# A nanobody against a Salinimicrobium cysteine-rich secretory protein family protein

Our target is a cysteine-rich secretory protein family protein from Salinimicrobium: MACSEDAIEEDSFLPPVSEYSLLEVELLGLVNNYRKDHGMAELGRLQEISQQAQLHSLHMAGAKEICHHNFGSRLKALKEQVGAKAMGENVAQGYRTSEAFFKAWLNSPHHKKIMEEENTHFGISAIQAEDKTYVTLIFIRK

Our starting nanobody, numbered sequentially along its chain, is: QVQLQESGGGLVQAGGSLRLSCAASGNEAGLNLRGWYRQAPGKEREFVAAIRRSGGKFYADSVKGRFTISRDNAKNTVYLQMNSLKPEDTAVYYCASLQTGYWGQGTQVTVSS

Backbone model:
Amino acid sequence: MACSEDAIEEDSFLPPVSEYSLLEVELLGLVNNYRKDHGMAELGRLQEISQQAQLHSLHMAGAKEICHHNFGSRLKALKEQVGAKAMGENVAQGYRTSEAFFKAWLNSPHHKKIMEEENTHFGISAIQAEDKTYVTLIFIRK
Amino acid sequence: QVQLQESGGGLVQAGGSLRLSCAASGNEAGLNLRGWYRQAPGKEREFVAAIRRSGGKFYADSVKGRFTISRDNAKNTVYLQMNSLKPEDTAVYYCASLQTGYWGQGTQVTVSS
């Protein structure tokens, strides 16, 4: 198994919006523009979702491999923290721009379906390790 | 450009303590998420700890309760206090400015039995 099962425990603080990177903000925007252009509801940001995404992106950056390990633990945390009823997750690595990440997901039927599902909120974390960026984008329905 | 410089590594007996420092210099705008990874010989690099500018902290399970990450924003320095060290903590420790892609050159930590 290329992706470690080590868990990452977070502190009590939530990231303020001003701590998002440009890539993160742009990628969330591309997703919402896509949803709006296709008649779907735009999603709201929740910092709790982005914090869960950050834990996973940190994990993947260390392992140097994308994965969905601990998906159930992230869902459990979001159910407890913000009342999530369902969760979807897109991961990717190795692209340099928000547009490249977005197009990669759009060109994959599985990832595209996740971006199109009935959800209410999303969050993101992009972590750059060496010359690769690891991204986790999480969607929830509340 | 940002430069990251680790210090504080060394040889210590099991059960001992070390404090690592990571000083940042250069254009330091946007250094929000700072942290530590480590790599033992023949193993993949693994996450150790990270801290946001706001103070939020993240730890790998293997170090939780033994390691404490902190930062001094006035000095642009991040610290890793490592207590109750074990031989399996032996590794090169790298500091990083995550989300920006800057990494230090690493400092050796060796924990002897």

Every structure here is a computed model, and every effect on binding is predicted from those models rather than measured.

## CDR2 and the target helix

We begin with G56F in the binder's CDR2. Should this change be made, recognition of the target is predicted to improve. Glycine only grazes target F13, whereas the phenylalanine ring rests against target Q51, on a helix. The pose also shifts, and the binder gives up contacts with target I8 and E9 while its E46 moves away from the like-charged target D6. The gain may come from the new packing, the repositioning or both. This candidate becomes the parent, the best design so far, on which we build.

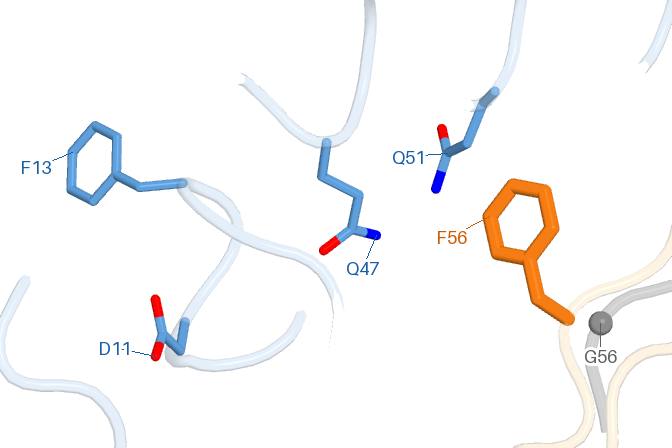
G56F is shown with target D11, F13, Q47 and Q51, with the old side chain in gray, the new one in orange and the target's residues in blue. Dashes in these pictures mark polar contacts in a single prediction; the text goes by what most predictions agree on, which may be fewer bonds.

## CDR1

Next comes L31N. The sequence containing it is predicted to bind more tightly than the parent. Neither side chain holds a steady contact with the target, and binder L98 loses its packing against target L58, so the contacts don't explain the gain. We carry N31 forward.

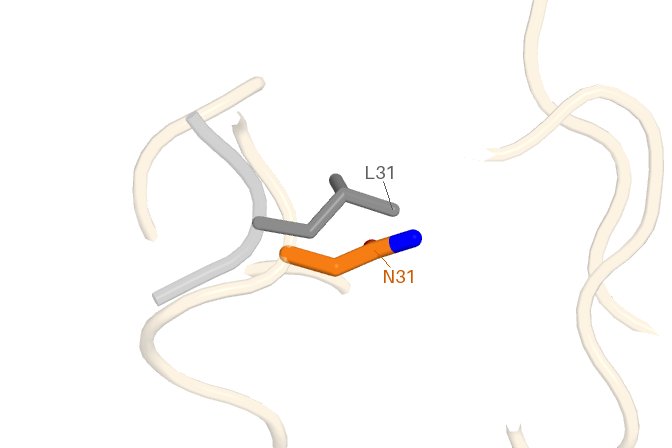
L31N is shown with no target residue near enough to draw.

## CDR3 near target E24

With Q99R, the nanobody likely ranks above the parent in predicted binding. Glutamine merely brushes target E19, S21 and Q128. Arginine, longer and positively charged, forms a salt bridge with target E24 and hydrogen bonds to the backbone of target E19 and A126. Next door, the backbone of binder T100 gains a hydrogen bond to target Q128. A charged donor seems well suited to this acidic spot, and R99 joins the parent.

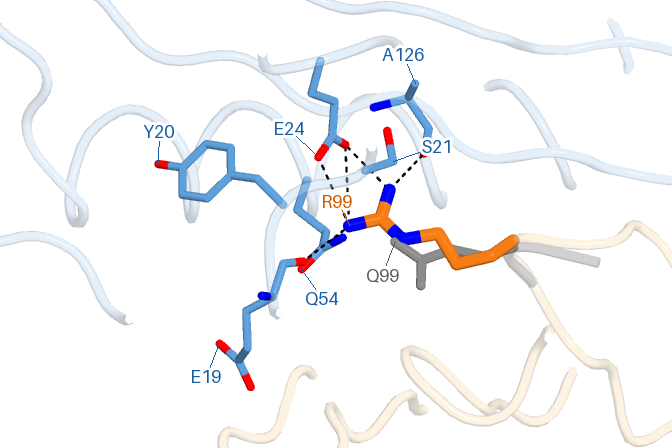
Q99R is shown with target E19, Y20, S21, E24, Q54 and A126.

## Around target E19 and E130

Back in CDR2, should we make R52N, recognition is expected to deteriorate. The parent's arginine lies against target E19, pairs with its charge, and hydrogen bonds to its backbone and to target Q54. Asparagine keeps only a hydrogen bond to E19, and is probably too short to span the site, with no charge to offer. We keep R52.

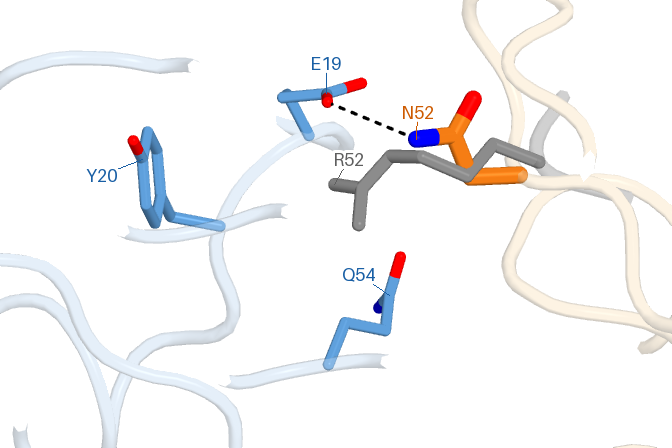
R52N is shown with target E19, Y20 and Q54.

The sequence containing S54P is predicted to bind far more loosely. Binder S54 hydrogen bonds to target E19 through both backbone and side chain. Proline has neither an amide hydrogen nor a hydroxyl, and makes no lasting contact. That probably accounts for much of the drop, though binder T100 and W103 also lose hydrogen bonds to target Q128 and E130. The serine stays.

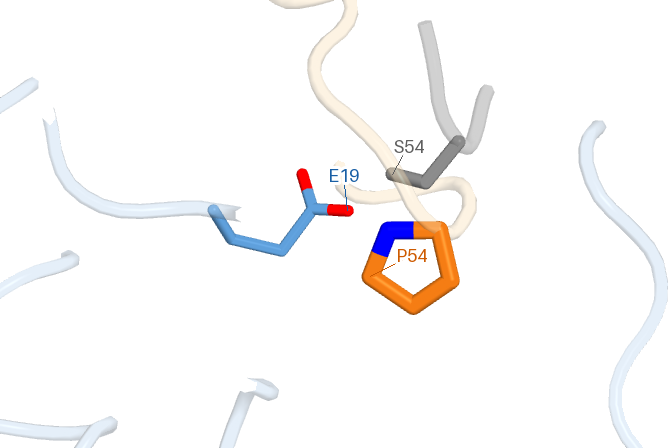
S54P is shown beside target E19.

With S54R and, in CDR3, G101D together, the candidate likely ranks far below the parent in modelled binding. R54 trades serine's hydrogen bonds for a salt bridge to target E19. D101 replaces glycine's backbone-to-backbone bond to target E130 with packing against target A129 and E130 and hydrogen bonds to the backbone of E130 and D131. Meanwhile, binder L98 and R99 lose their hold on the target strand from A126 to Q128. We can't divide the blame from this candidate, and neither change is kept.

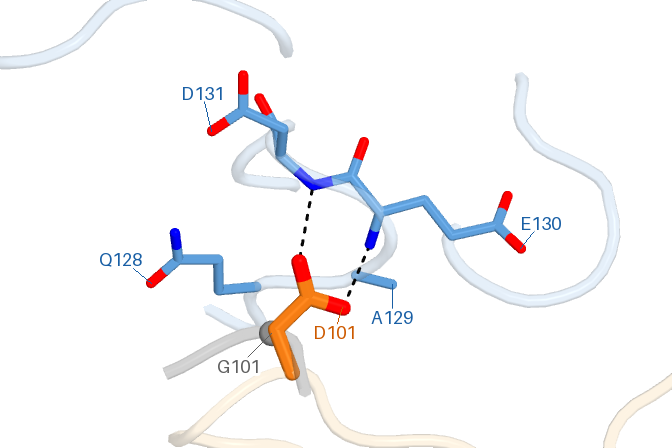
G101D is shown with target Q128, A129, E130 and D131.

## CDR2 around target Q54

Should F58Y be made, predicted recognition stays about the same. Either ring lies along the target helix, against Q51, Q54, L55 and L58. Tyrosine adds a hydrogen bond to Q54, which may only repay the cost of taking its hydroxyl out of water. The shared aromatic packing seems to be what counts, and the parent retains F58.

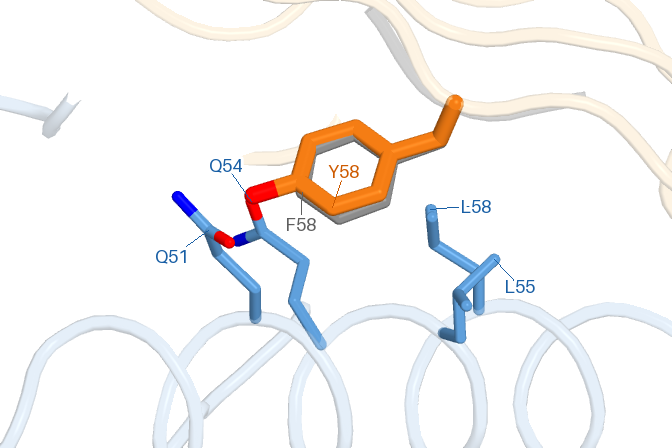
F58Y is shown with target Q51, Q54, L55 and L58.

Now take R52G. The sequence containing it is expected to bind much more weakly. Glycine removes the side chain that links target E19 and Q54, which is a plausible cause. But this candidate can't be placed reliably on the target, so we can't say which contacts survive. We set it aside.

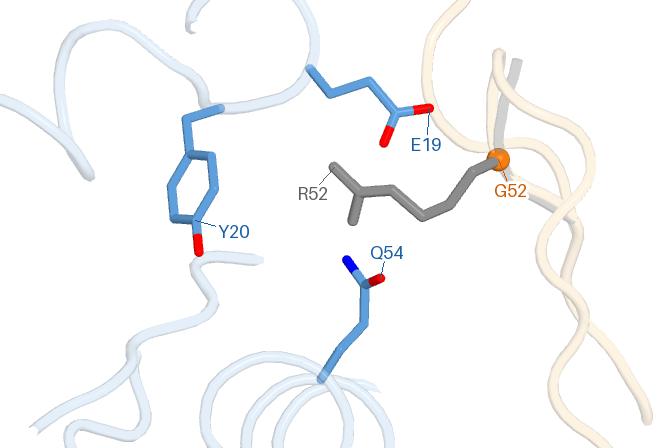
R52G is laid onto the parent's pose, with target E19, Y20 and Q54.

What about R52L? With it, the nanobody likely falls far below the parent in predicted binding. Leucine hardly reaches target E19 and Q54, and its side chain can form neither a salt bridge nor a hydrogen bond. CDR3 also loses hydrogen bonds to target A126, Q128 and E130. Taken together, asparagine, glycine and leucine suggest that this position needs arginine's reach and charge, so R52 remains.

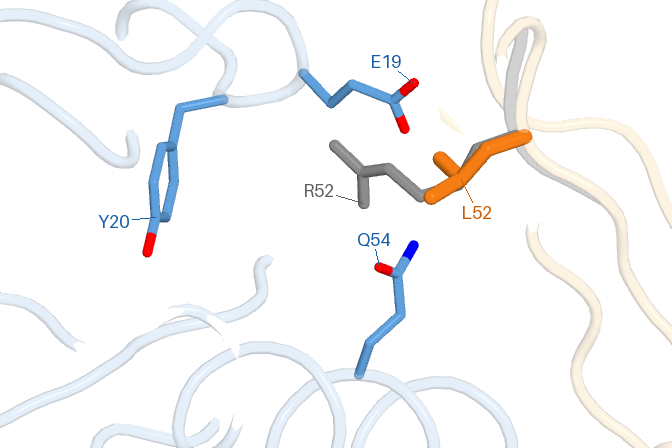
R52L is shown with target E19, Y20 and Q54.

## CDR3 along the target strand

Should we make L98F, recognition is predicted to deteriorate sharply. Leucine sits against target I127 and pairs its backbone with that of target Q128. Phenylalanine does the same and also reaches target L58. But look at the neighbours: binder R99, T100 and W103 lose hydrogen bonds to target A126, Q128 and E130, respectively. The larger ring may push the loop out of line. We keep leucine.

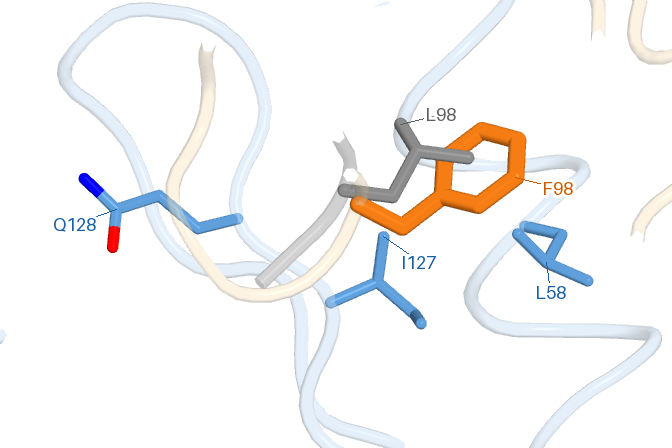
L98F is shown with target L58, I127 and Q128.

The sequence containing R99Y is modelled as binding more loosely. Tyrosine finds a hydrogen bond to target Q54, but gives up the salt bridge to target E24 and the bonds to the backbone of target E19 and A126. Binder S54, T100 and W103 lose hydrogen bonding too. A neutral ring appears a poor substitute here, and the parent stands.

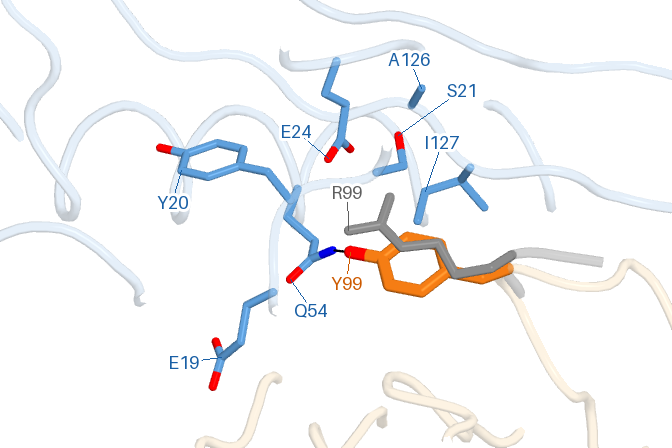
R99Y is shown with target E19, Y20, S21, E24, Q54, A126 and I127.

With L98P, the candidate likely ranks below the parent in computed binding. Proline preserves the contacts with target I127 and Q128 and adds packing against target L58. Over in CDR2, however, binder A50 leaves L58 and binder S54 lets go of target E19. As with phenylalanine, a local gain comes with losses elsewhere, perhaps because the nanobody sits differently. L98 stays.

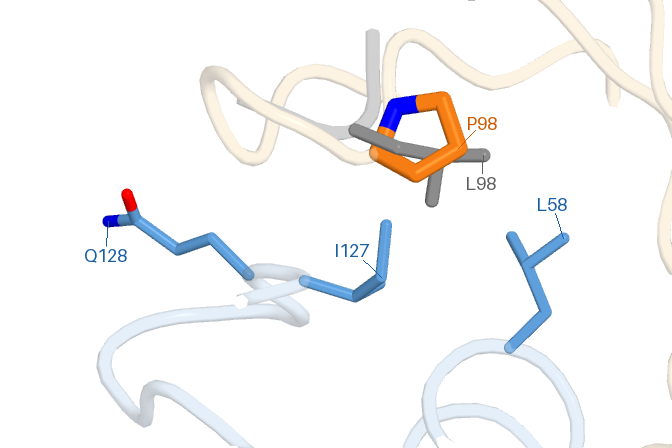
L98P is shown with target L58, I127 and Q128.

Further along the loop, the sequence containing G101N is predicted to bind far less tightly. Asparagine lies against target Q128, A129 and E130 and hydrogen bonds to the E130 backbone, but glycine's backbone-to-backbone pairing is gone. Binder L98 and R99 lose the same strand contacts as in the candidate carrying G101D. We can infer that a side chain here pries the loop off the strand, and we keep glycine.

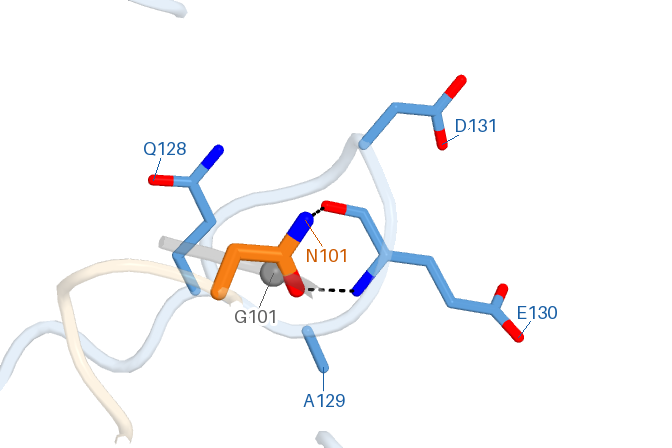
G101N is shown with target Q128, A129, E130 and D131.

Should S97I be made, we expect much poorer recognition. Serine only skims target Q128, and isoleucine has no stable target contact. Yet binder R99 and G101 lose their bonds to the backbone of target A126 and E130. A bulky, branched residue may distort the loop from within, so S97 is retained.

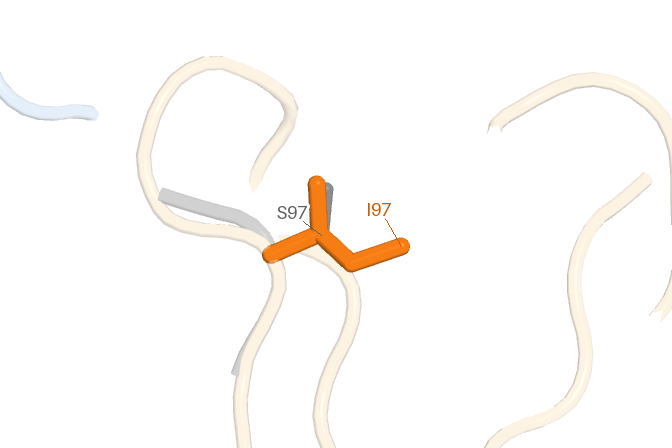
S97I is shown with no target residue near enough to draw.

## CDR1 and CDR3 between helix and strand

With L33T in CDR1, the nanobody likely ranks far below the parent in predicted binding. Leucine makes just glancing contact with target Q54, L58 and I127, and the threonine candidate yields no trustworthy pose, so contacts can't explain the size of the drop. Perhaps a hydrophobic residue here supports the neighbouring loops. The change is dropped.

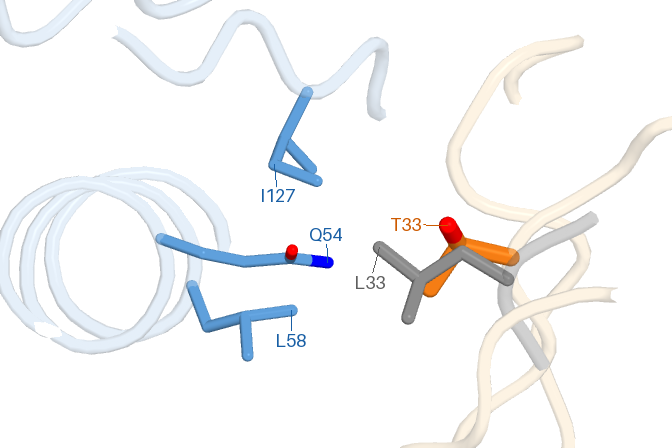
L33T is shown with target Q54, L58 and I127.

Should we make R99K, recognition is predicted to worsen. Lysine keeps the salt bridge to target E24 but loses the hydrogen bonds to the backbone of target E19 and A126. Binder L98 gains packing against target L58, while binder S54 and T100 lose backbone bonds. Charge alone seems insufficient, probably because arginine's broad tip can engage several acceptors at once. We keep R99.

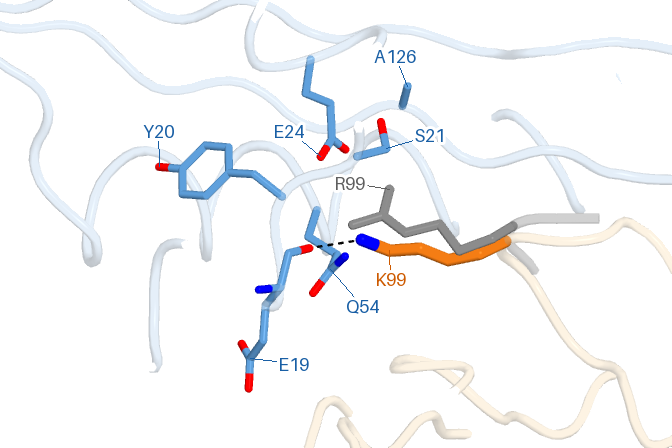
R99K is shown with target E19, Y20, S21, E24, Q54 and A126.

The sequence containing both L33I and T100N is predicted to bind more tightly. I33 stays hydrophobic and touches target Q54 and I127 only lightly. N100 gives up threonine's backbone bond to target Q128 and just brushes Q128 and E130. The new contacts appear at binder N31, which now rests against target E19 and hydrogen bonds to the backbone of target Y20. CDR1 may have settled closer, though we can't credit either change alone. Both are kept.

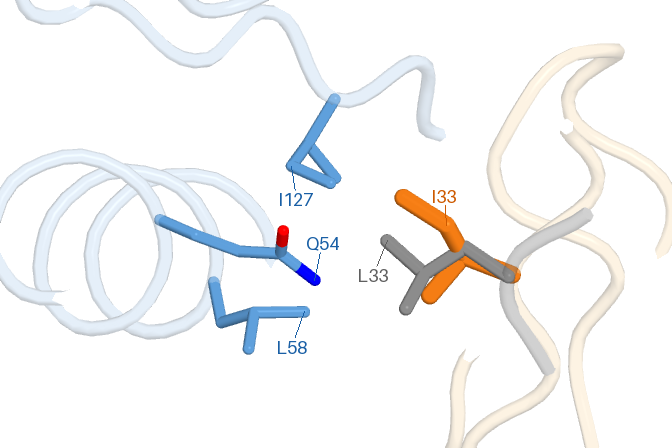
L33I is shown with target Q54, L58 and I127.

## The whole interface

Our best design carries G56F, L31N, Q99R, L33I and T100N. It is predicted to bind far better than the starting nanobody, and its interface is modelled with confidence.

Its sequence is: QVQLQESGGGLVQAGGSLRLSCAASGNEAGNNIRGWYRQAPGKEREFVAAIRRSGFKFYADSVKGRFTISRDNAKNTVYLQMNSLKPEDTAVYYCASLRNGYWGQGTQVTVSS

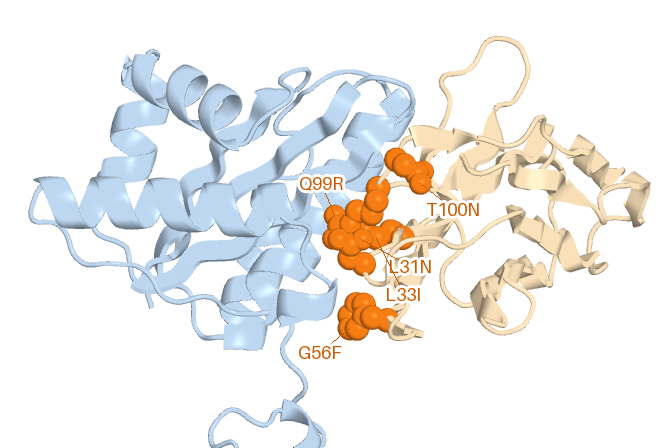
The final complex is shown with the target in pale blue, the binder in pale orange and the side chains that differ from the start as orange spheres.

So what does this target want? Around its acidic E19 and E24, the predictions favor arginine at binder positions 52 and 99, with small polar residues, S54 and N31, supplying further hydrogen bonds. Along its helix from Q51 to L58, they favor aromatic rings: phenylalanine at binder position 56, and phenylalanine or tyrosine at 58. The binder's framework residues Y37, R45, F47 and W103 also make contacts, though no candidate tests them.

Along target A126 to E130, the predictions favor a CDR3 that pairs backbone to backbone, with a small serine at 97, leucine at 98 and glycine at 101, and a hydrophobic residue nearby at binder position 33. They argue against replacing either arginine, putting proline at 54 or 98 or threonine at 33, and adding bulk at 97, 98 or 101, even when the new side chain makes contacts of its own.